User: The target is a carrier domain-containing protein from Streptomyces.

Target sequence: MTVHQEPRSDTERLVAEIWQEVLGIDGVGAHDNFFELGGHSLLATQVANKIDLLTDVQIDLKFFFRNPTVADLARHLLDLLREES

Starting minibinder: MSKKEKLALEYYKLLEKYYEEFGDEEFVKEMFKDFIENNKNPEEMKEDIKQMKKFLERAARRKR

In silico complex, binder last:
């Protein structure tokens, strides 16, 4: 079951926007599962590369595959950004 | 060798590099299966290869 919840943070909004662009859809919520929305590993690579371009932080593809929600990626991204600072 | 077969081989070589950086043979096999099953034409295959190259280049620079 997919539960729609609006992105809650600036990081969640960024990830959701990137997913919407890559997947060609609107209305991506914080707990949506990338693969249930039509994603696959190629599109995950595109997401990771776009995040890297915008934030200078690389998301591991295995992490993404195993934690495939906007909230999970956003939390991980935020943690990595804090380590860089 | 057909165009699609050449592109599949190229992606496989990139996945060997992925394995060297990140390990996890099972995940790498899943990525290759996904490449074959989800790219419908040579243009999509080329884009996938381009994205994986960018990813691997960034990963290598981060470590050295």

Reply: The structures and binding effects discussed here all come from computation, with nothing measured experimentally.

User: The binder's Asp34 sits against the target's His40 and Ser41, hydrogen-bonding to Ser41's side chain and backbone. What does serine in its place do?

Reply: Predicted affinity falls, so Asp34 stays. Serine only grazes the target's His40, Ser41 and Leu42, and is probably too short to keep those bonds.

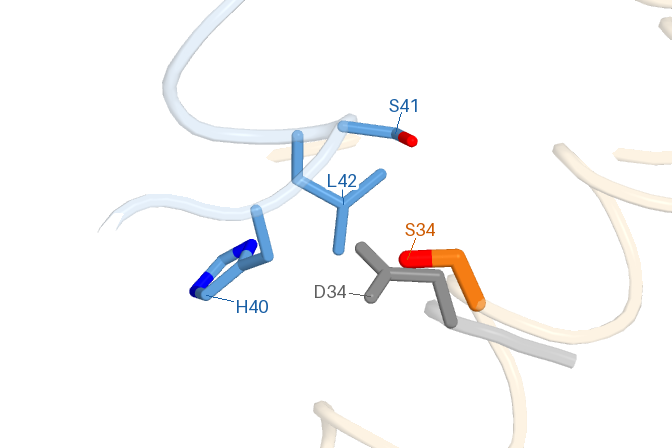
Serine in place of Asp34 near His40, Ser41 and Leu42, with the old side chain gray, the new one orange and target residues blue. Here and below, any dashes link polar atoms that lie close in one sampled model; only those that persist from model to model count as bonds in the text.

User: What about valine in place of Pro42 with isoleucine in place of Lys54, both in the binder's third helix? Pro42 has no lasting target contact, while Lys54 rests on the target's Asn49.

Reply: The pair is predicted to strengthen binding and becomes the current lead. Val42 stays off the target, Ile54 still meets Asn49, and the binder's Arg62 gains a salt bridge to the target's Asp52. Neither substitution can be credited alone.

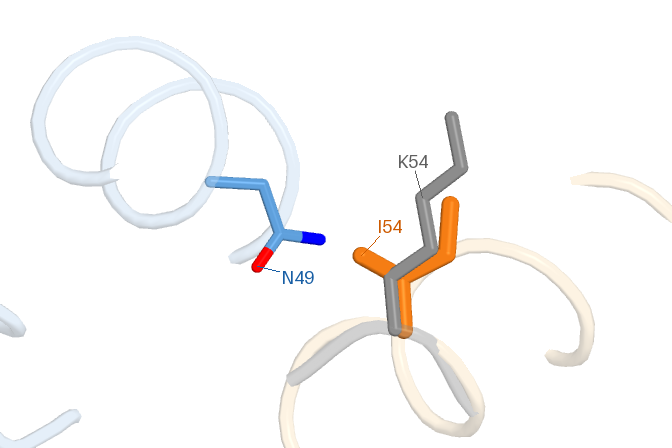
Isoleucine in place of Lys54, beside the target's Asn49.

User: In the binder's second helix, Glu30 forms a salt bridge with the target's Arg66. How does phenylalanine fare there?

Reply: It underperforms the current lead in silico and is dropped. The ring lies against the target's Phe65, which apparently does not repay the lost charge pairing.

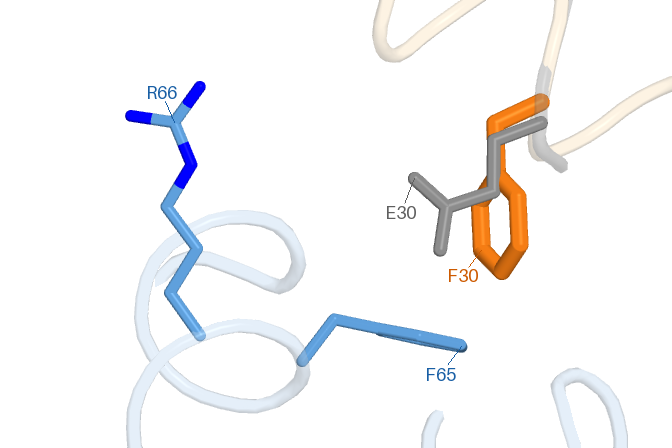
Phenylalanine in place of Glu30, with the target's Phe65 and Arg66.

User: And tryptophan in place of Phe27, which nestles against the target's Leu61, Lys62 and Phe65?

Reply: That is a poorer predicted binder, so Phe27 remains. Tryptophan keeps Leu61 and Phe65 but trades Lys62 for Ser41. Despite new packing elsewhere, the binder's Glu30 loses its salt bridge and its Tyr18 loses a hydrogen bond to the target's Asp60. The larger ring may shift the whole fit.

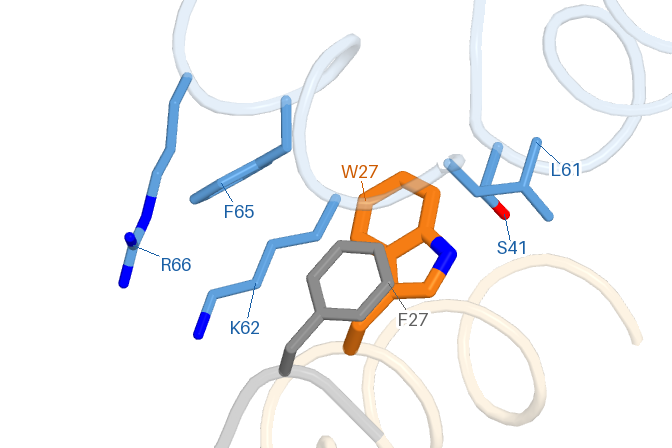
Tryptophan in place of Phe27, among the target's Ser41, Leu61, Lys62, Phe65 and Arg66.

User: Tyr18, in the binder's first helix, touches the target's Leu61 as well as bonding to Asp60. What happens with phenylalanine there?

Reply: The substitution is computed to be unfavorable and is set aside. The ring still reaches Leu61, but without a hydroxyl it cannot bond to Asp60. The binder's Asp24 and Glu30 also lose their salt bridges, so that polar link may help position this end of the interface.

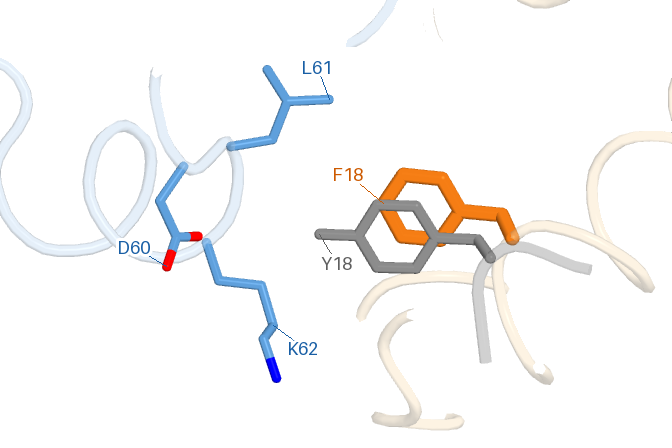
Phenylalanine in place of Tyr18, near the target's Asp60, Leu61 and Lys62.

User: The binder's Phe55 packs against the target's Ala48, Gln58 and Leu61, and its backbone hydrogen-bonds to Gln58. How about leucine in its place?

Reply: Predicted affinity drops sharply, and Phe55 is kept. Leucine holds on to Gln58 and Leu61 but misses Ala48, while the binder's Met31 slips off the target's Phe65. Being hydrophobic seems insufficient where a ring's reach is needed.

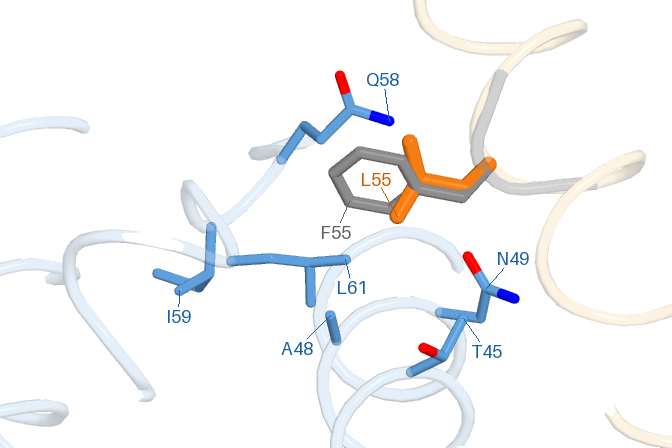
Leucine in place of Phe55, with the target's Ala48, Gln58, Leu61 and nearby residues.

User: Back at the patch formed by the target's Leu61, Lys62 and Phe65, what does glutamine in place of Phe27 do?

Reply: It is predicted to weaken binding and is not adopted. Glutamine loses Leu61, and the polar links from the binder's Tyr18 and Glu30 disappear again. A flexible amide probably covers this oily surface less well than phenylalanine.

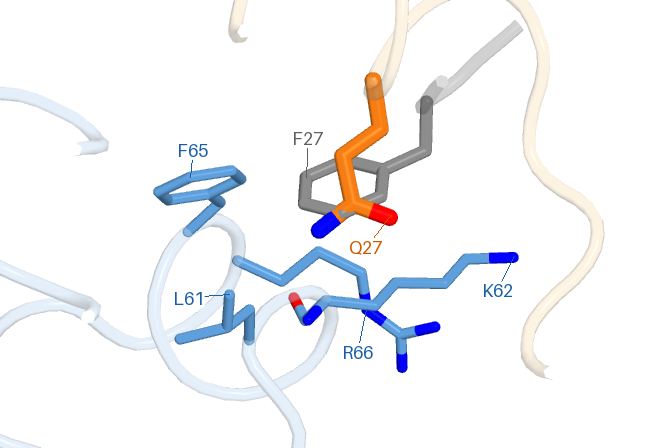
Glutamine in place of Phe27, facing the target's Leu61, Lys62, Phe65 and Arg66.

User: Suppose the binder has arginine in place of Tyr18, the residue contacting the target's Asp60 and Leu61?

Reply: Predicted binding is about level, so the current lead stands. Arginine gives up Leu61 but forms a salt bridge with Asp60, which the binder's Tyr19 and Phe55 now also contact. Together with the phenylalanine round, this suggests a polar partner for Asp60 matters more here than a ring.

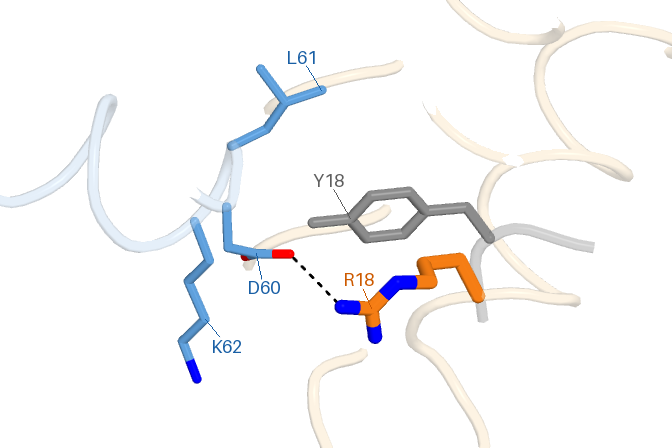
Arginine in place of Tyr18, near the target's Asp60, Leu61 and Lys62.

User: The binder's Asp48 hydrogen-bonds to the target's Ser41 and leans on Leu42. What comes of alanine in its place?

Reply: This design outperforms in silico and takes over as the current lead. Alanine keeps Leu42 without the Ser41 bond, and the binder's Glu47 gains a hydrogen bond to the target's Gln46. A small, helix-favoring nonpolar residue plausibly suits a leucine neighbor better than a charge does.

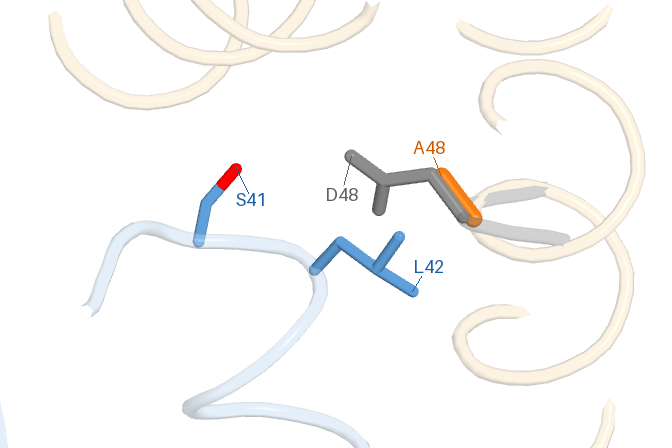
Alanine in place of Asp48, beside the target's Ser41 and Leu42.

User: What about tyrosine in place of Phe55, against the target's Ala48, Gln58 and Leu61?

Reply: The prediction hardly moves, and phenylalanine stays. Tyrosine preserves those contacts and adds hydrogen bonds to the backbone of the target's Ile59 and Leu61. However, the binder's Tyr18 lets go of Asp60 and Leu61, so gains and losses may cancel.

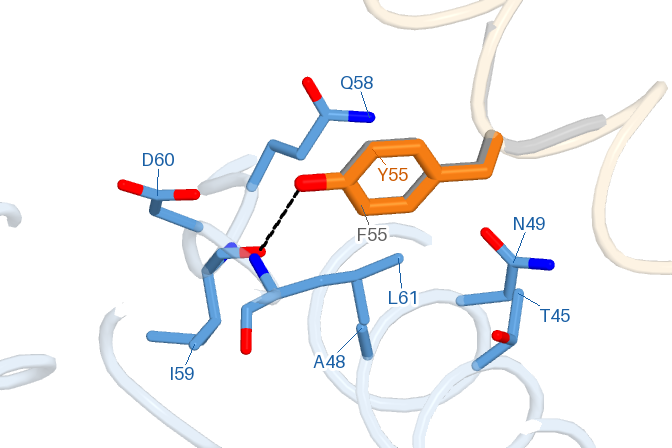
Tyrosine in place of Phe55, with the target's Ala48, Gln58, Ile59, Leu61 and their neighbors.

User: The binder's Arg58 lies against the target's Asp52 and forms salt bridges with it and Asp56. How does tyrosine compare there?

Reply: It is computed to be roughly neutral and is not carried forward. The ring rests on the target's Asn49 and Asp52. That packing may offset the lost salt bridges, or the binder's nearby Arg62 may supply enough positive charge.

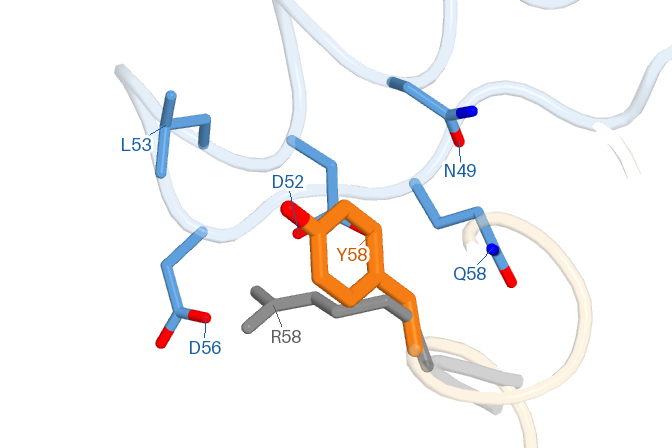
Tyrosine in place of Arg58, near the target's Asn49, Asp52 and Asp56.

User: What if the binder takes tyrosine in place of Asp34 and leucine in place of Ile54? Asp34 engages the target's His40 and Ser41, and Ile54 touches Asn49.

Reply: The result is a much poorer predicted binder, and both are discarded. Tyr34 lies against the target's Ser41 and Phe65 without the hydrogen bonds, while Leu54 keeps Asn49. The earlier serine round makes losing Asp34 the likelier cause, though leucine may contribute.

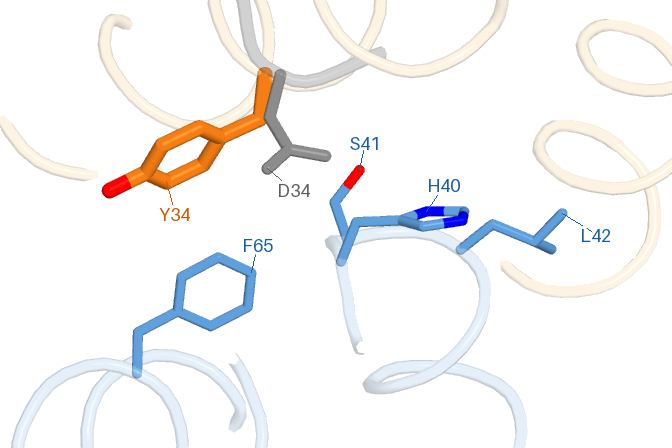
Tyrosine in place of Asp34, with the target's His40, Ser41, Leu42 and Phe65.

User: Asp24, in a binder loop, packs against the target's Lys62 and forms a salt bridge with it. What does methionine do in its place?

Reply: It is predicted to weaken binding greatly, so Asp24 stays. Methionine still touches Lys62, and the binder's Tyr18 gains a bond to that lysine's backbone, but the missing negative charge probably outweighs both.

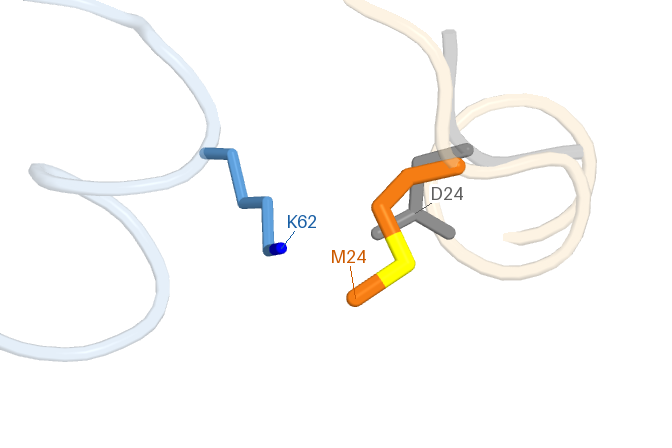
Methionine in place of Asp24, beside the target's Lys62.

User: And alanine in place of the binder's Tyr19, which has no consistent contact with the target?

Reply: Predicted affinity is essentially unchanged, as is the current lead. Alanine also stays clear of the target, while the binder's Tyr18 picks up Lys62's backbone and its Met52 reaches Leu61. The ring at position 19 appears dispensable.

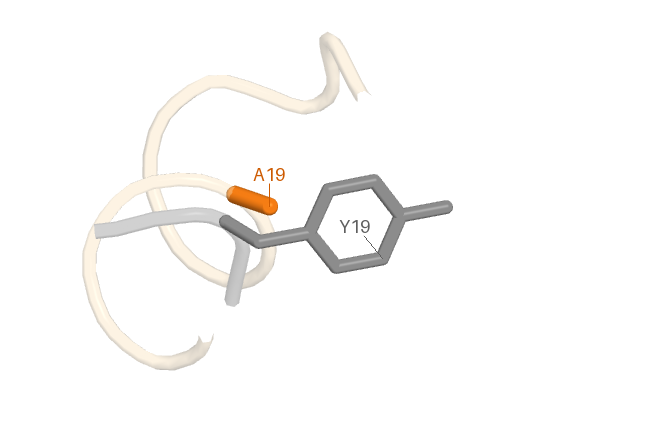
Alanine in place of Tyr19, with no target residue close enough to draw.

User: How about tyrosine in place of Phe27 together with serine in place of Phe55? Both binder rings touch the target's Leu61; Phe27 also covers Lys62 and Phe65, and Phe55 covers Ala48 and Gln58.

Reply: The combination badly underperforms in silico and is dropped. Tyr27 keeps Lys62 and bonds to the target's Arg66, while Ser55 bonds to Asn49 and keeps its backbone link to Gln58. Neither packs against Leu61. New hydrogen bonds seem a poor exchange for hydrophobic coverage, though the two effects cannot be separated.

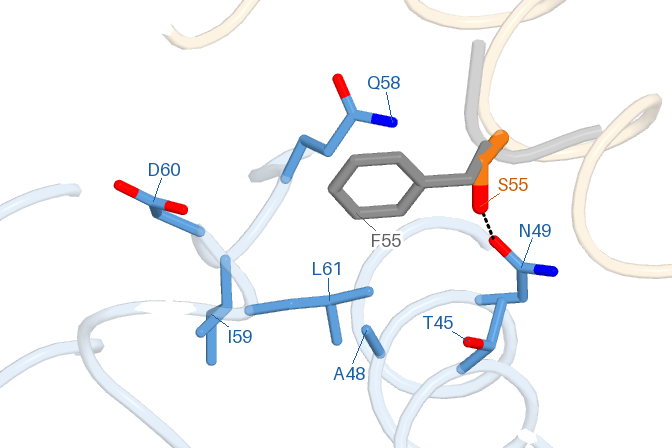
Serine in place of Phe55, with the target's Ala48, Asn49, Gln58, Leu61 and surrounding residues.

User: Met45, in the binder's third helix, makes no persistent target contact. What about tyrosine in its place?

Reply: Predicted affinity rises, making this the current lead. Tyr45 has no stable target contact either. The binder's Tyr18 gains a bond to the backbone of the target's Lys62, but that also appears in rounds without improvement, so the contacts do not explain the gain.

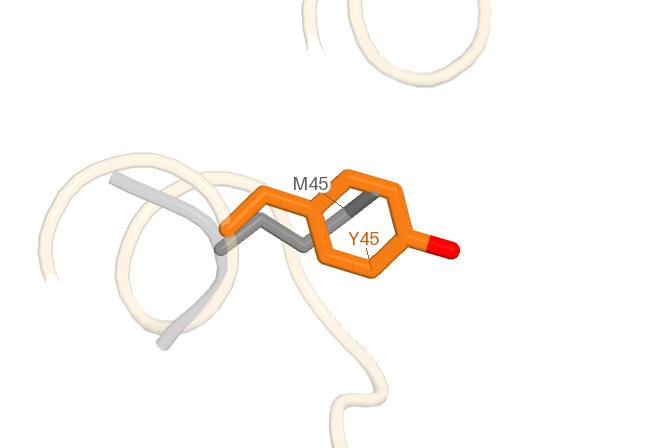
Tyrosine in place of Met45, with no target residue close enough to draw.

User: Which design is best overall, and what does this target want?

Reply: The best carries Val42, Tyr45, Ala48 and Ile54. It is a far better predicted binder than the start, and its interface is modelled with confidence.

Final sequence: MSKKEKLALEYYKLLEKYYEEFGDEEFVKEMFKDFIENNKNVEEYKEAIKQMKIFLERAARRKR

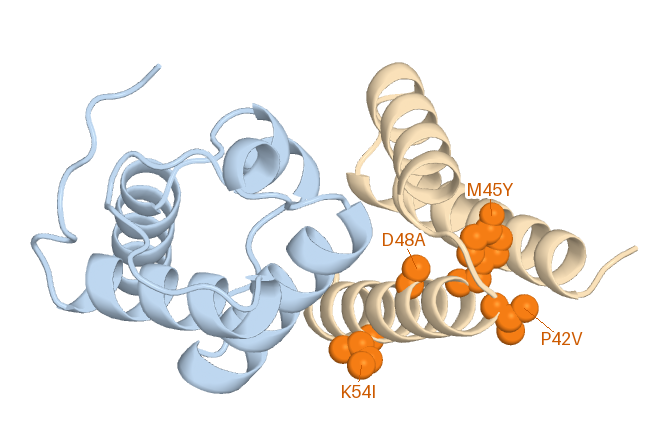
The final complex, with the target pale blue, the binder pale orange and side chains that differ from the start as orange spheres.

The predictions favor aromatic coverage around the target's Leu61: phenylalanine at binder position 27, also meeting Phe65, and phenylalanine or tyrosine at 55, reaching Ala48. Around these they favor binder Asp24 for the target's Lys62, Glu30 for Arg66, Asp34 for Ser41, and tyrosine or arginine at 18 for Asp60. Alanine at binder position 48 suits the target's Leu42, while positions 19 and 58 tolerate the changes tried. Val42, Ile54 and Tyr45 are worth keeping, though why they help is uncertain.

The predictions argue against a bulkier or polar residue at binder position 27, a smaller one at 55, losing the polar group at 18, and trading the acids at 24, 30 or 34 for uncharged side chains.